Designing a minibinder for a bacterial GIY-YIG domain protein

The target is a bacterial protein containing a GIY-YIG catalytic domain, a fold common among nucleases. Its binding site combines helices and loops and is rich in basic, polar and aromatic side chains. Every structure and effect described here is a prediction, and nothing rests on a binding measurement.

Target sequence: METLKVKTIRDNDIRITNNPIVYYWWFKTKSLDKLLKKISGLYDNNRLKTRNFENENYTLLYIGQAKNGHNRLVKYHIYDSSNFHSRGVENGRLSSLRTTLCGLLDLPMSTSKKEINEFMDSNCIVEWEVYTTDELDIIEKRNIRNNYLPLNYQNTVGILTKEHRKALSDAKKMMRK

Starting binder, 76 residues: SEEEKNSYYDTRSPEEKEKLGKDLVEEAKQYAEKYIKEHGKLPEEEFKNELDMYDKDFQEFIKKVMEKALEEVKNN

The binder's N-terminal loop starts out near target Y153, K172 and R176. Its helices gather around target F84, and the turn from helix 2 into helix 3 meets target R72 and Y76. All mutations are in the binder, and each mutant is made from and compared with the working design, the best so far.

1. Problem: Is the mutant with Y8->E and Y54->F a stronger binder? Solution: No, it is predicted to be weaker. Loop residue Y8 originally rests on target G92 and R176, while Y54, just after helix 2, lies against target Y76 and hydrogen-bonds to target S82. The mutant cannot be placed reliably, so its contacts are unknown and neither mutation can be singled out.

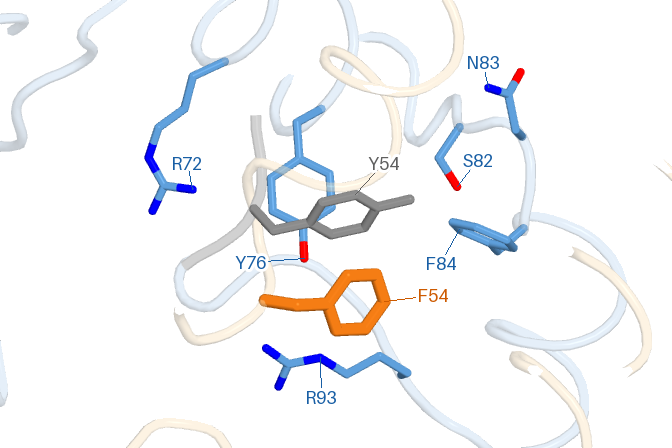
Y54->F laid onto the earlier pose near target R72, Y76 and S82, with the old side chain gray, the new one orange and target residues blue. The close-ups each come from a single predicted structure, whose polar contacts are dashed; the text goes by what most predictions agree on, which may be fewer bonds.

2. Problem: If R12->Y were made, would binding suffer? Solution: No, predicted binding improves greatly. In the N-terminal loop, R12 only grazes target N91 and G92. Tyrosine lies against target R176 and hydrogen-bonds to both that residue and the backbone of target G92. A neutral ring with a hydroxyl probably suits this arginine neighbor better than another positive charge does. This mutant becomes the working design.

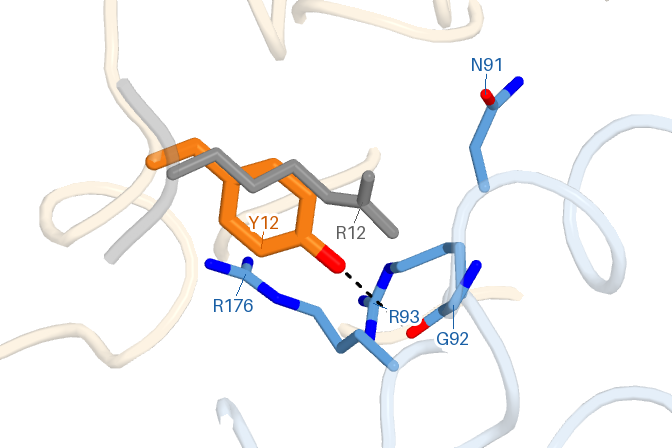
R12->Y near target N91, G92 and R176, with the old binder laid onto the new pose.

3. Problem: Does combining Y31->F with M53->K weaken or strengthen binding? Solution: Neither; predicted binding is about steady. In helix 1, F31 touches target N83 just as tyrosine did, suggesting that the hydroxyl is dispensable. At the end of helix 2, K53 keeps methionine's packing on target N71, K75 and Y76, though not S82. Lysine's long hydrocarbon stem may stand in for methionine. Neither mutation is kept.

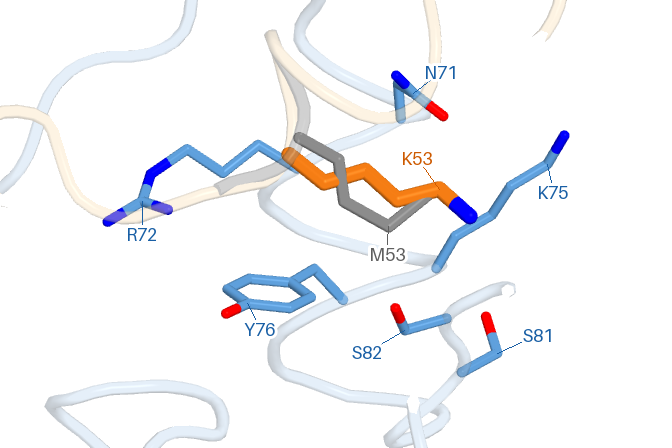
M53->K beside target N71, K75, Y76 and S82.

4. Problem: Is the mutant with L24->I and M53->E a stronger binder? Solution: No, it is expected to bind more weakly. Position 24, in helix 1, makes only glancing contact with either side chain. E53 loses the packing on target K75 and S82, and binder Y12, K19 and L20 lose contacts with target N91 and G92. That points toward the glutamate, although this pair cannot separate the two effects.

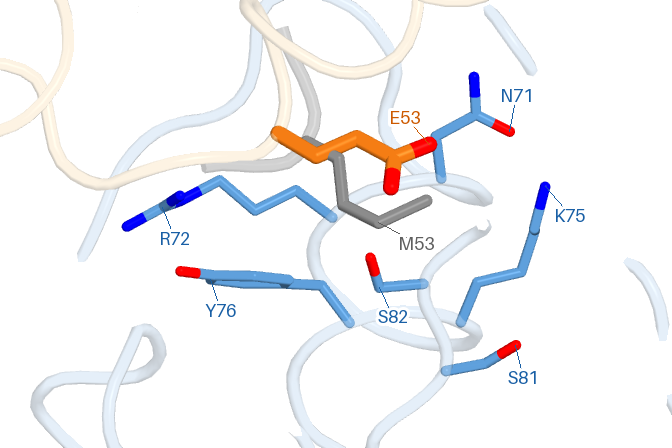
M53->E beside target N71, K75, Y76 and S82.

5. Problem: If Y54->F were made alone, would binding suffer? Solution: No, it is predicted to hold steady. Phenylalanine preserves the backbone hydrogen bond to target R72 and the packing on target Y76, and also touches target F84, H85 and R93. The hydroxyl seems unnecessary here, but the added contacts bring no clear gain, so Y54 stays.

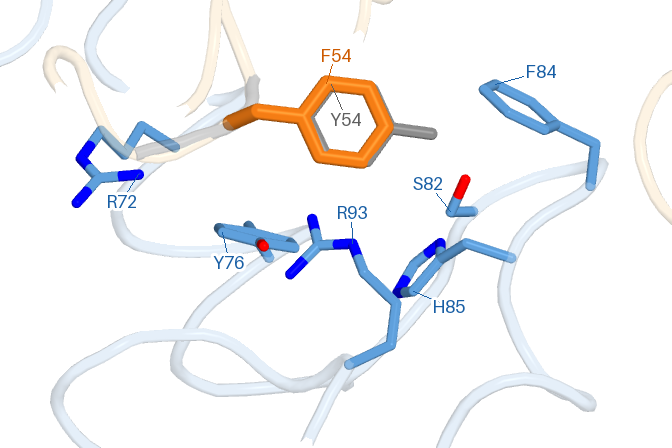
Y54->F among target R72, Y76, F84, H85 and R93.

6. Problem: Does M53->E alone weaken or strengthen binding? Solution: It greatly weakens predicted binding. Glutamate still reaches target N71 and keeps the backbone bond to target R72, but gives up target K75, Y76 and S82. The contacts with target N91 and G92 are lost as in mutant 4. Despite the nearby positive charges, no salt bridge forms, so this patch appears to prefer nonpolar packing to a carboxylate.

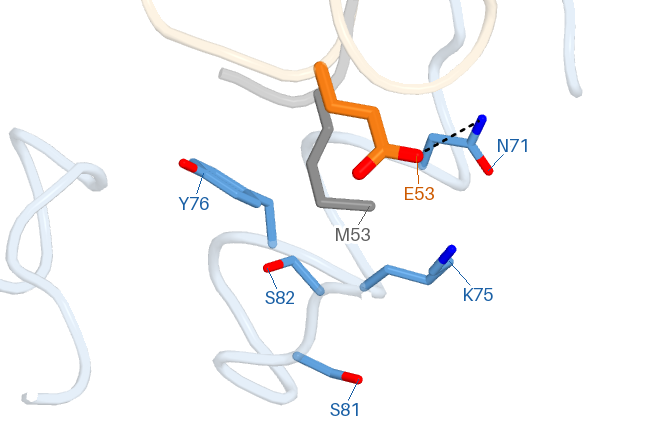
M53->E near target N71, K75, Y76 and S82.

7. Problem: Is the mutant with E2->R and Y12->P a stronger binder? Solution: No, it is predicted to be far weaker. E2, near the N-terminus, only brushes target Y153, whereas Y12 holds target G92 and R176. Proline has neither an aromatic ring nor a hydroxyl, making it the likelier cause. This remains tentative, because two residues change and the model finds no trustworthy pose.

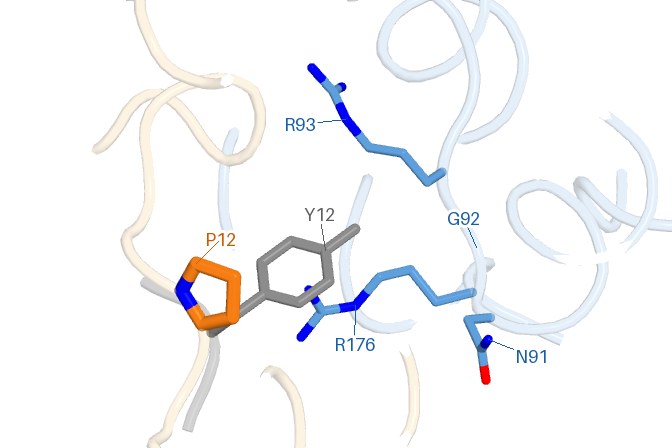
Y12->P laid onto the earlier pose near target G92 and R176.

8. Problem: If E4->L and D23->E were made, would binding suffer? Solution: Yes, predicted binding suffers. Loop residue L4 still touches target K162 but cannot form glutamate's salt bridge with it. In helix 1, E23 keeps the hydrogen bond to target N91 and escapes the like charge of target E90, but stops packing on target R87. Either loss could contribute.

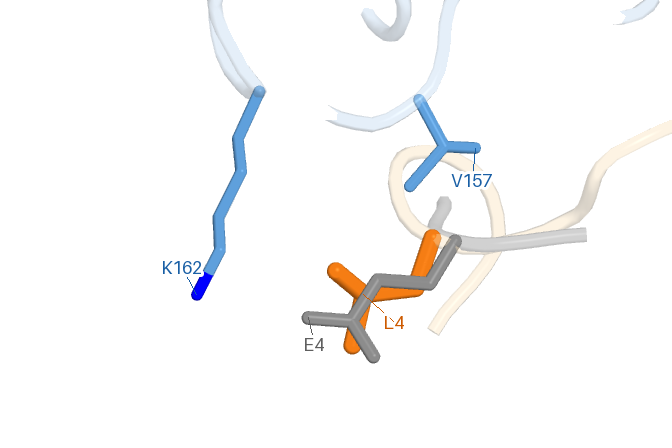
E4->L beside target V157 and K162.

9. Problem: Does combining Y8->G with L24->F weaken or strengthen binding? Solution: It weakens binding in the model. Y8 now lies against target Y153, S169 and K172, and glycine gives up that packing. Binder E3 and E4 also lose their contacts with target K166 and K162, perhaps because the loop is more flexible. F24 gains packing on target G88 and R93, but the pair still fares worse.

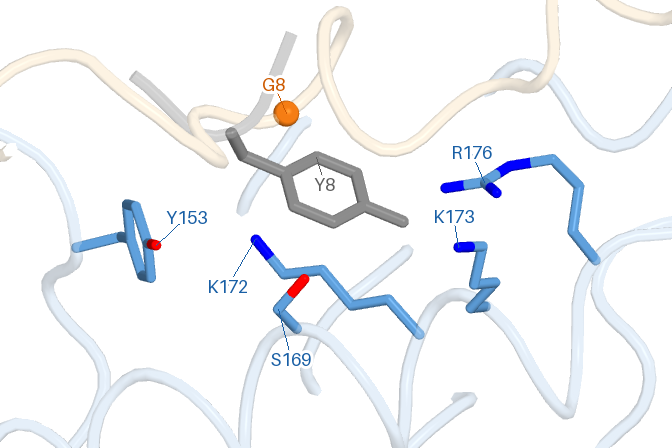
Y8->G near target Y153, S169 and K172.

10. Problem: Is the mutant with Y8->D and K56->D a stronger binder? Solution: Yes, it is predicted to be stronger. D8 trades the ring's broader packing for a salt bridge with target K172. At the start of helix 3, position 56 exchanges its salt bridge to target D137 for one to target R72 and a hydrogen bond to target Q65, although it sits near the like charge of target E140. Both acids find basic partners, which plausibly explains the gain, but their shares are unknown. Both enter the working design.

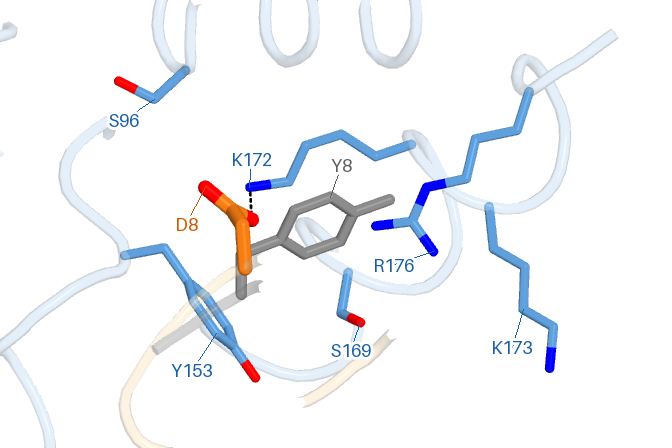
Y8->D near target Y153, S169 and K172.

11. Problem: If D8->L and M53->L were made, would binding suffer? Solution: Yes, predicted binding suffers badly. L8 packs on target Y153, S169 and K172, but the salt bridge is gone. L53 retains methionine's contacts and adds target S82. The lost charge pair is the more visible cause, though branched leucine may also fit poorly at 53.

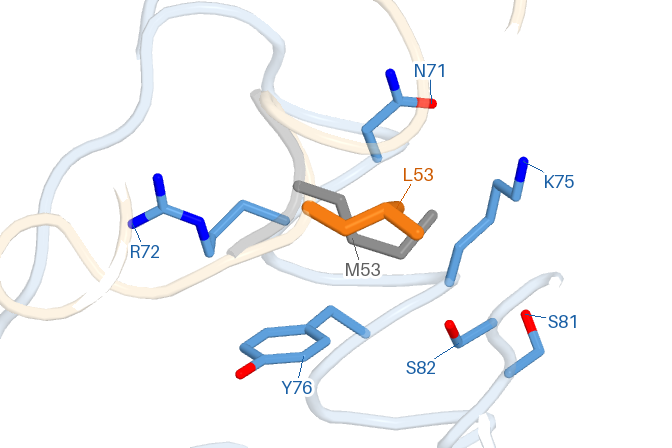
M53->L beside target N71, K75, Y76 and S82.

12. Problem: Does combining T11->R with D56->W weaken or strengthen binding? Solution: It is expected to weaken binding sharply. Loop residue T11 hydrogen-bonds to target R176. Arginine bonds to target S169 instead and brings positive charge close to target K172 and R176. W56 reaches target Q154 but abandons target Q65 and the salt bridge with target R72. Both mutations seem to work against this basic surface.

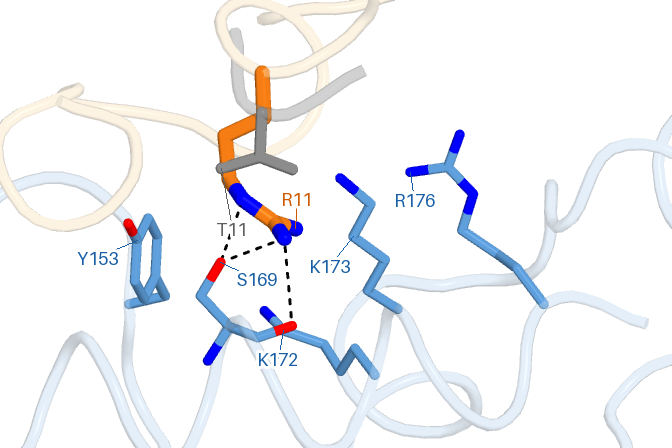
T11->R near target S169, K172 and R176.

13. Problem: Is the mutant with Y31->K and Y54->F a stronger binder? Solution: No, its predicted binding is far weaker. Y31 covers target N83 and F84, while lysine touches only the latter. F54 keeps tyrosine's contacts, but neighboring D55 loses its hydrogen bonds to target Y76 and S96. Since Y54->F alone was tolerated in an earlier working design, suspicion falls mainly on losing the ring at 31.

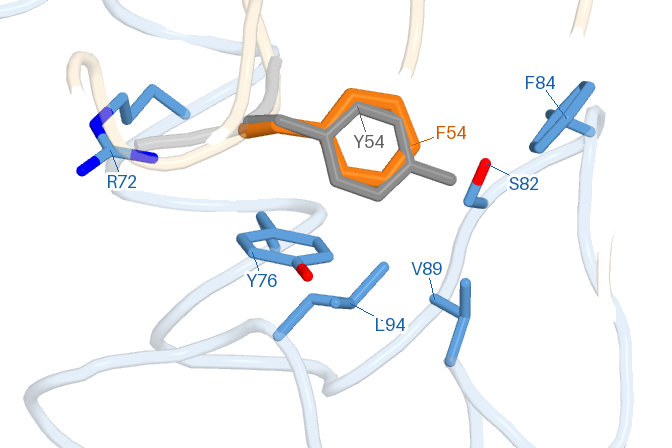
Y54->F among target R72, Y76 and L94.

14. Problem: If L24->D were made, would binding suffer? Solution: Yes, predicted binding falls steeply. Leucine only skims target L94, whereas aspartate gains a hydrogen bond to target H85 and a salt bridge with target R93. Binder D55 loses a hydrogen bond to target S96, but the contacts hardly explain so large a drop. Burying a charge may be costly, or leucine may support the binder's own fold.

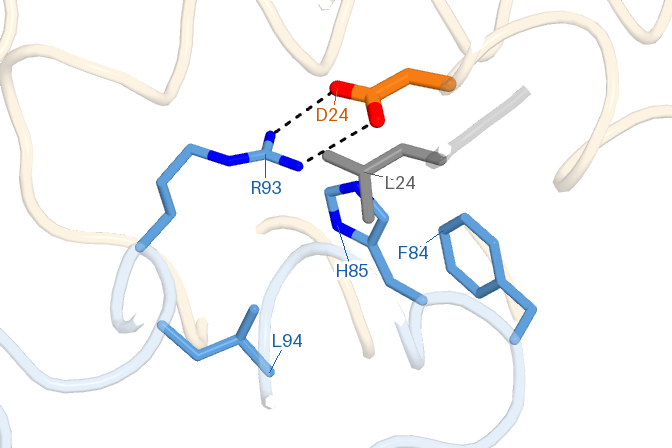
L24->D near target H85, R93 and L94.

15. Problem: Does combining E44->I with N49->K weaken or strengthen binding? Solution: It strengthens predicted binding. Both sit in helix 2, where position 44 has no lasting target contact before or after. Position 49 goes from grazing target N71 to hydrogen-bonding with it through the binder's backbone. Farther away, binder Y12 and D23 gain hydrogen bonds to target N91, and T11 gains one to target K173. The benefit may be indirect and cannot be assigned to either mutation. Both join the working design.

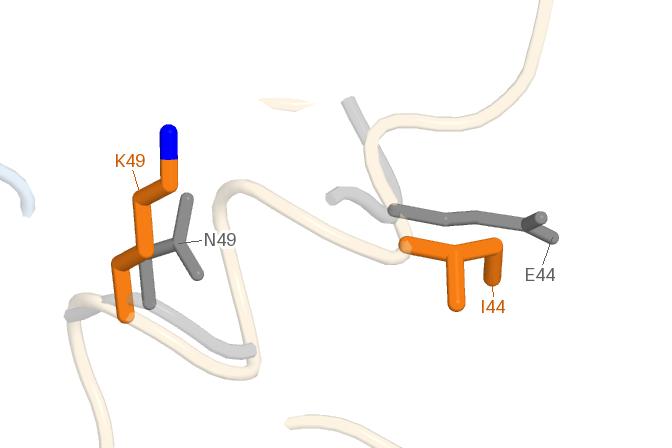
N49->K and E44->I, with no target residue close enough to be drawn.

16. Problem: Is the mutant with L20->I and M53->Q a stronger binder? Solution: No, it is predicted to be much weaker. In helix 1, I20 packs on target N91 and R93 as leucine does. Q53 loses target K75 and S82, echoing glutamate. Even a neutral polar group may suit this patch poorly, though isoleucine's contribution is not isolated.

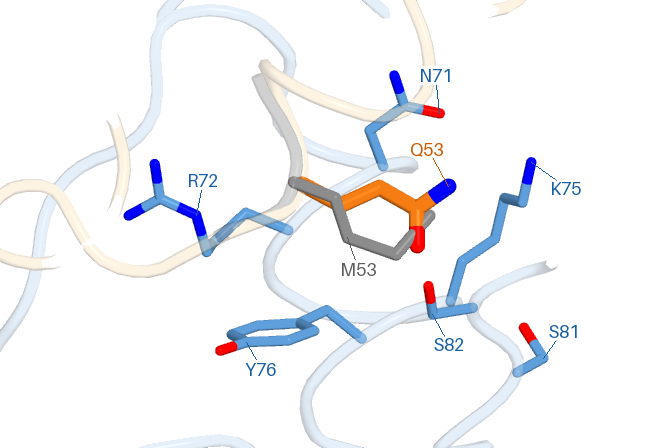
M53->Q beside target N71, K75, Y76 and S82.

The best design is mutant 15, which carries Y8->D, R12->Y, E44->I, N49->K and K56->D. Its interface is modelled with confidence, and its predicted binding is far better than that of the starting design.

Final sequence: SEEEKNSDYDTYSPEEKEKLGKDLVEEAKQYAEKYIKEHGKLPIEEFKKELDMYDDDFQEFIKKVMEKALEEVKNN

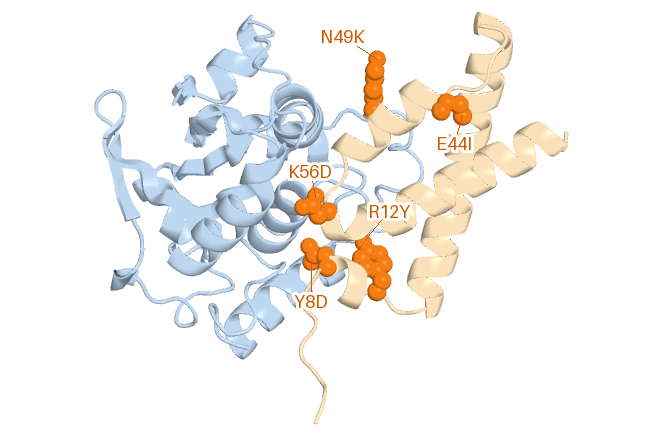
The final complex, with the target pale blue, the binder pale orange and side chains that differ from the start shown as orange spheres.

What does this target want from a binder? The predictions favor tyrosine at 12 against target R176, the clearest gain from a single mutation. They also favor acids facing the target's basic residues: E4 near K162 and R165, D8 at K172 and D56 at R72, though each was changed only alongside another mutation. I44 and K49 are favored as a pair.

At the center, the predictions favor methionine at 53 across target N71, K75, Y76 and S82, with lysine tolerated in one pairing. They favor aromatic rings at 31, by target N83 and F84, and at 54, by target Y76, with leucine kept at 24. Binder E27, E50 and D55 were never varied, but supply modelled hydrogen bonds to target S86, N83 and S96, respectively.

The predictions argue most directly against acids at 24 and 53. With less certainty, they disfavor glutamine at 53, glycine or leucine at 8, arginine at 11, proline at 12, lysine at 31 and tryptophan at 56. Even on this basic surface, a new salt bridge does not guarantee better predicted binding.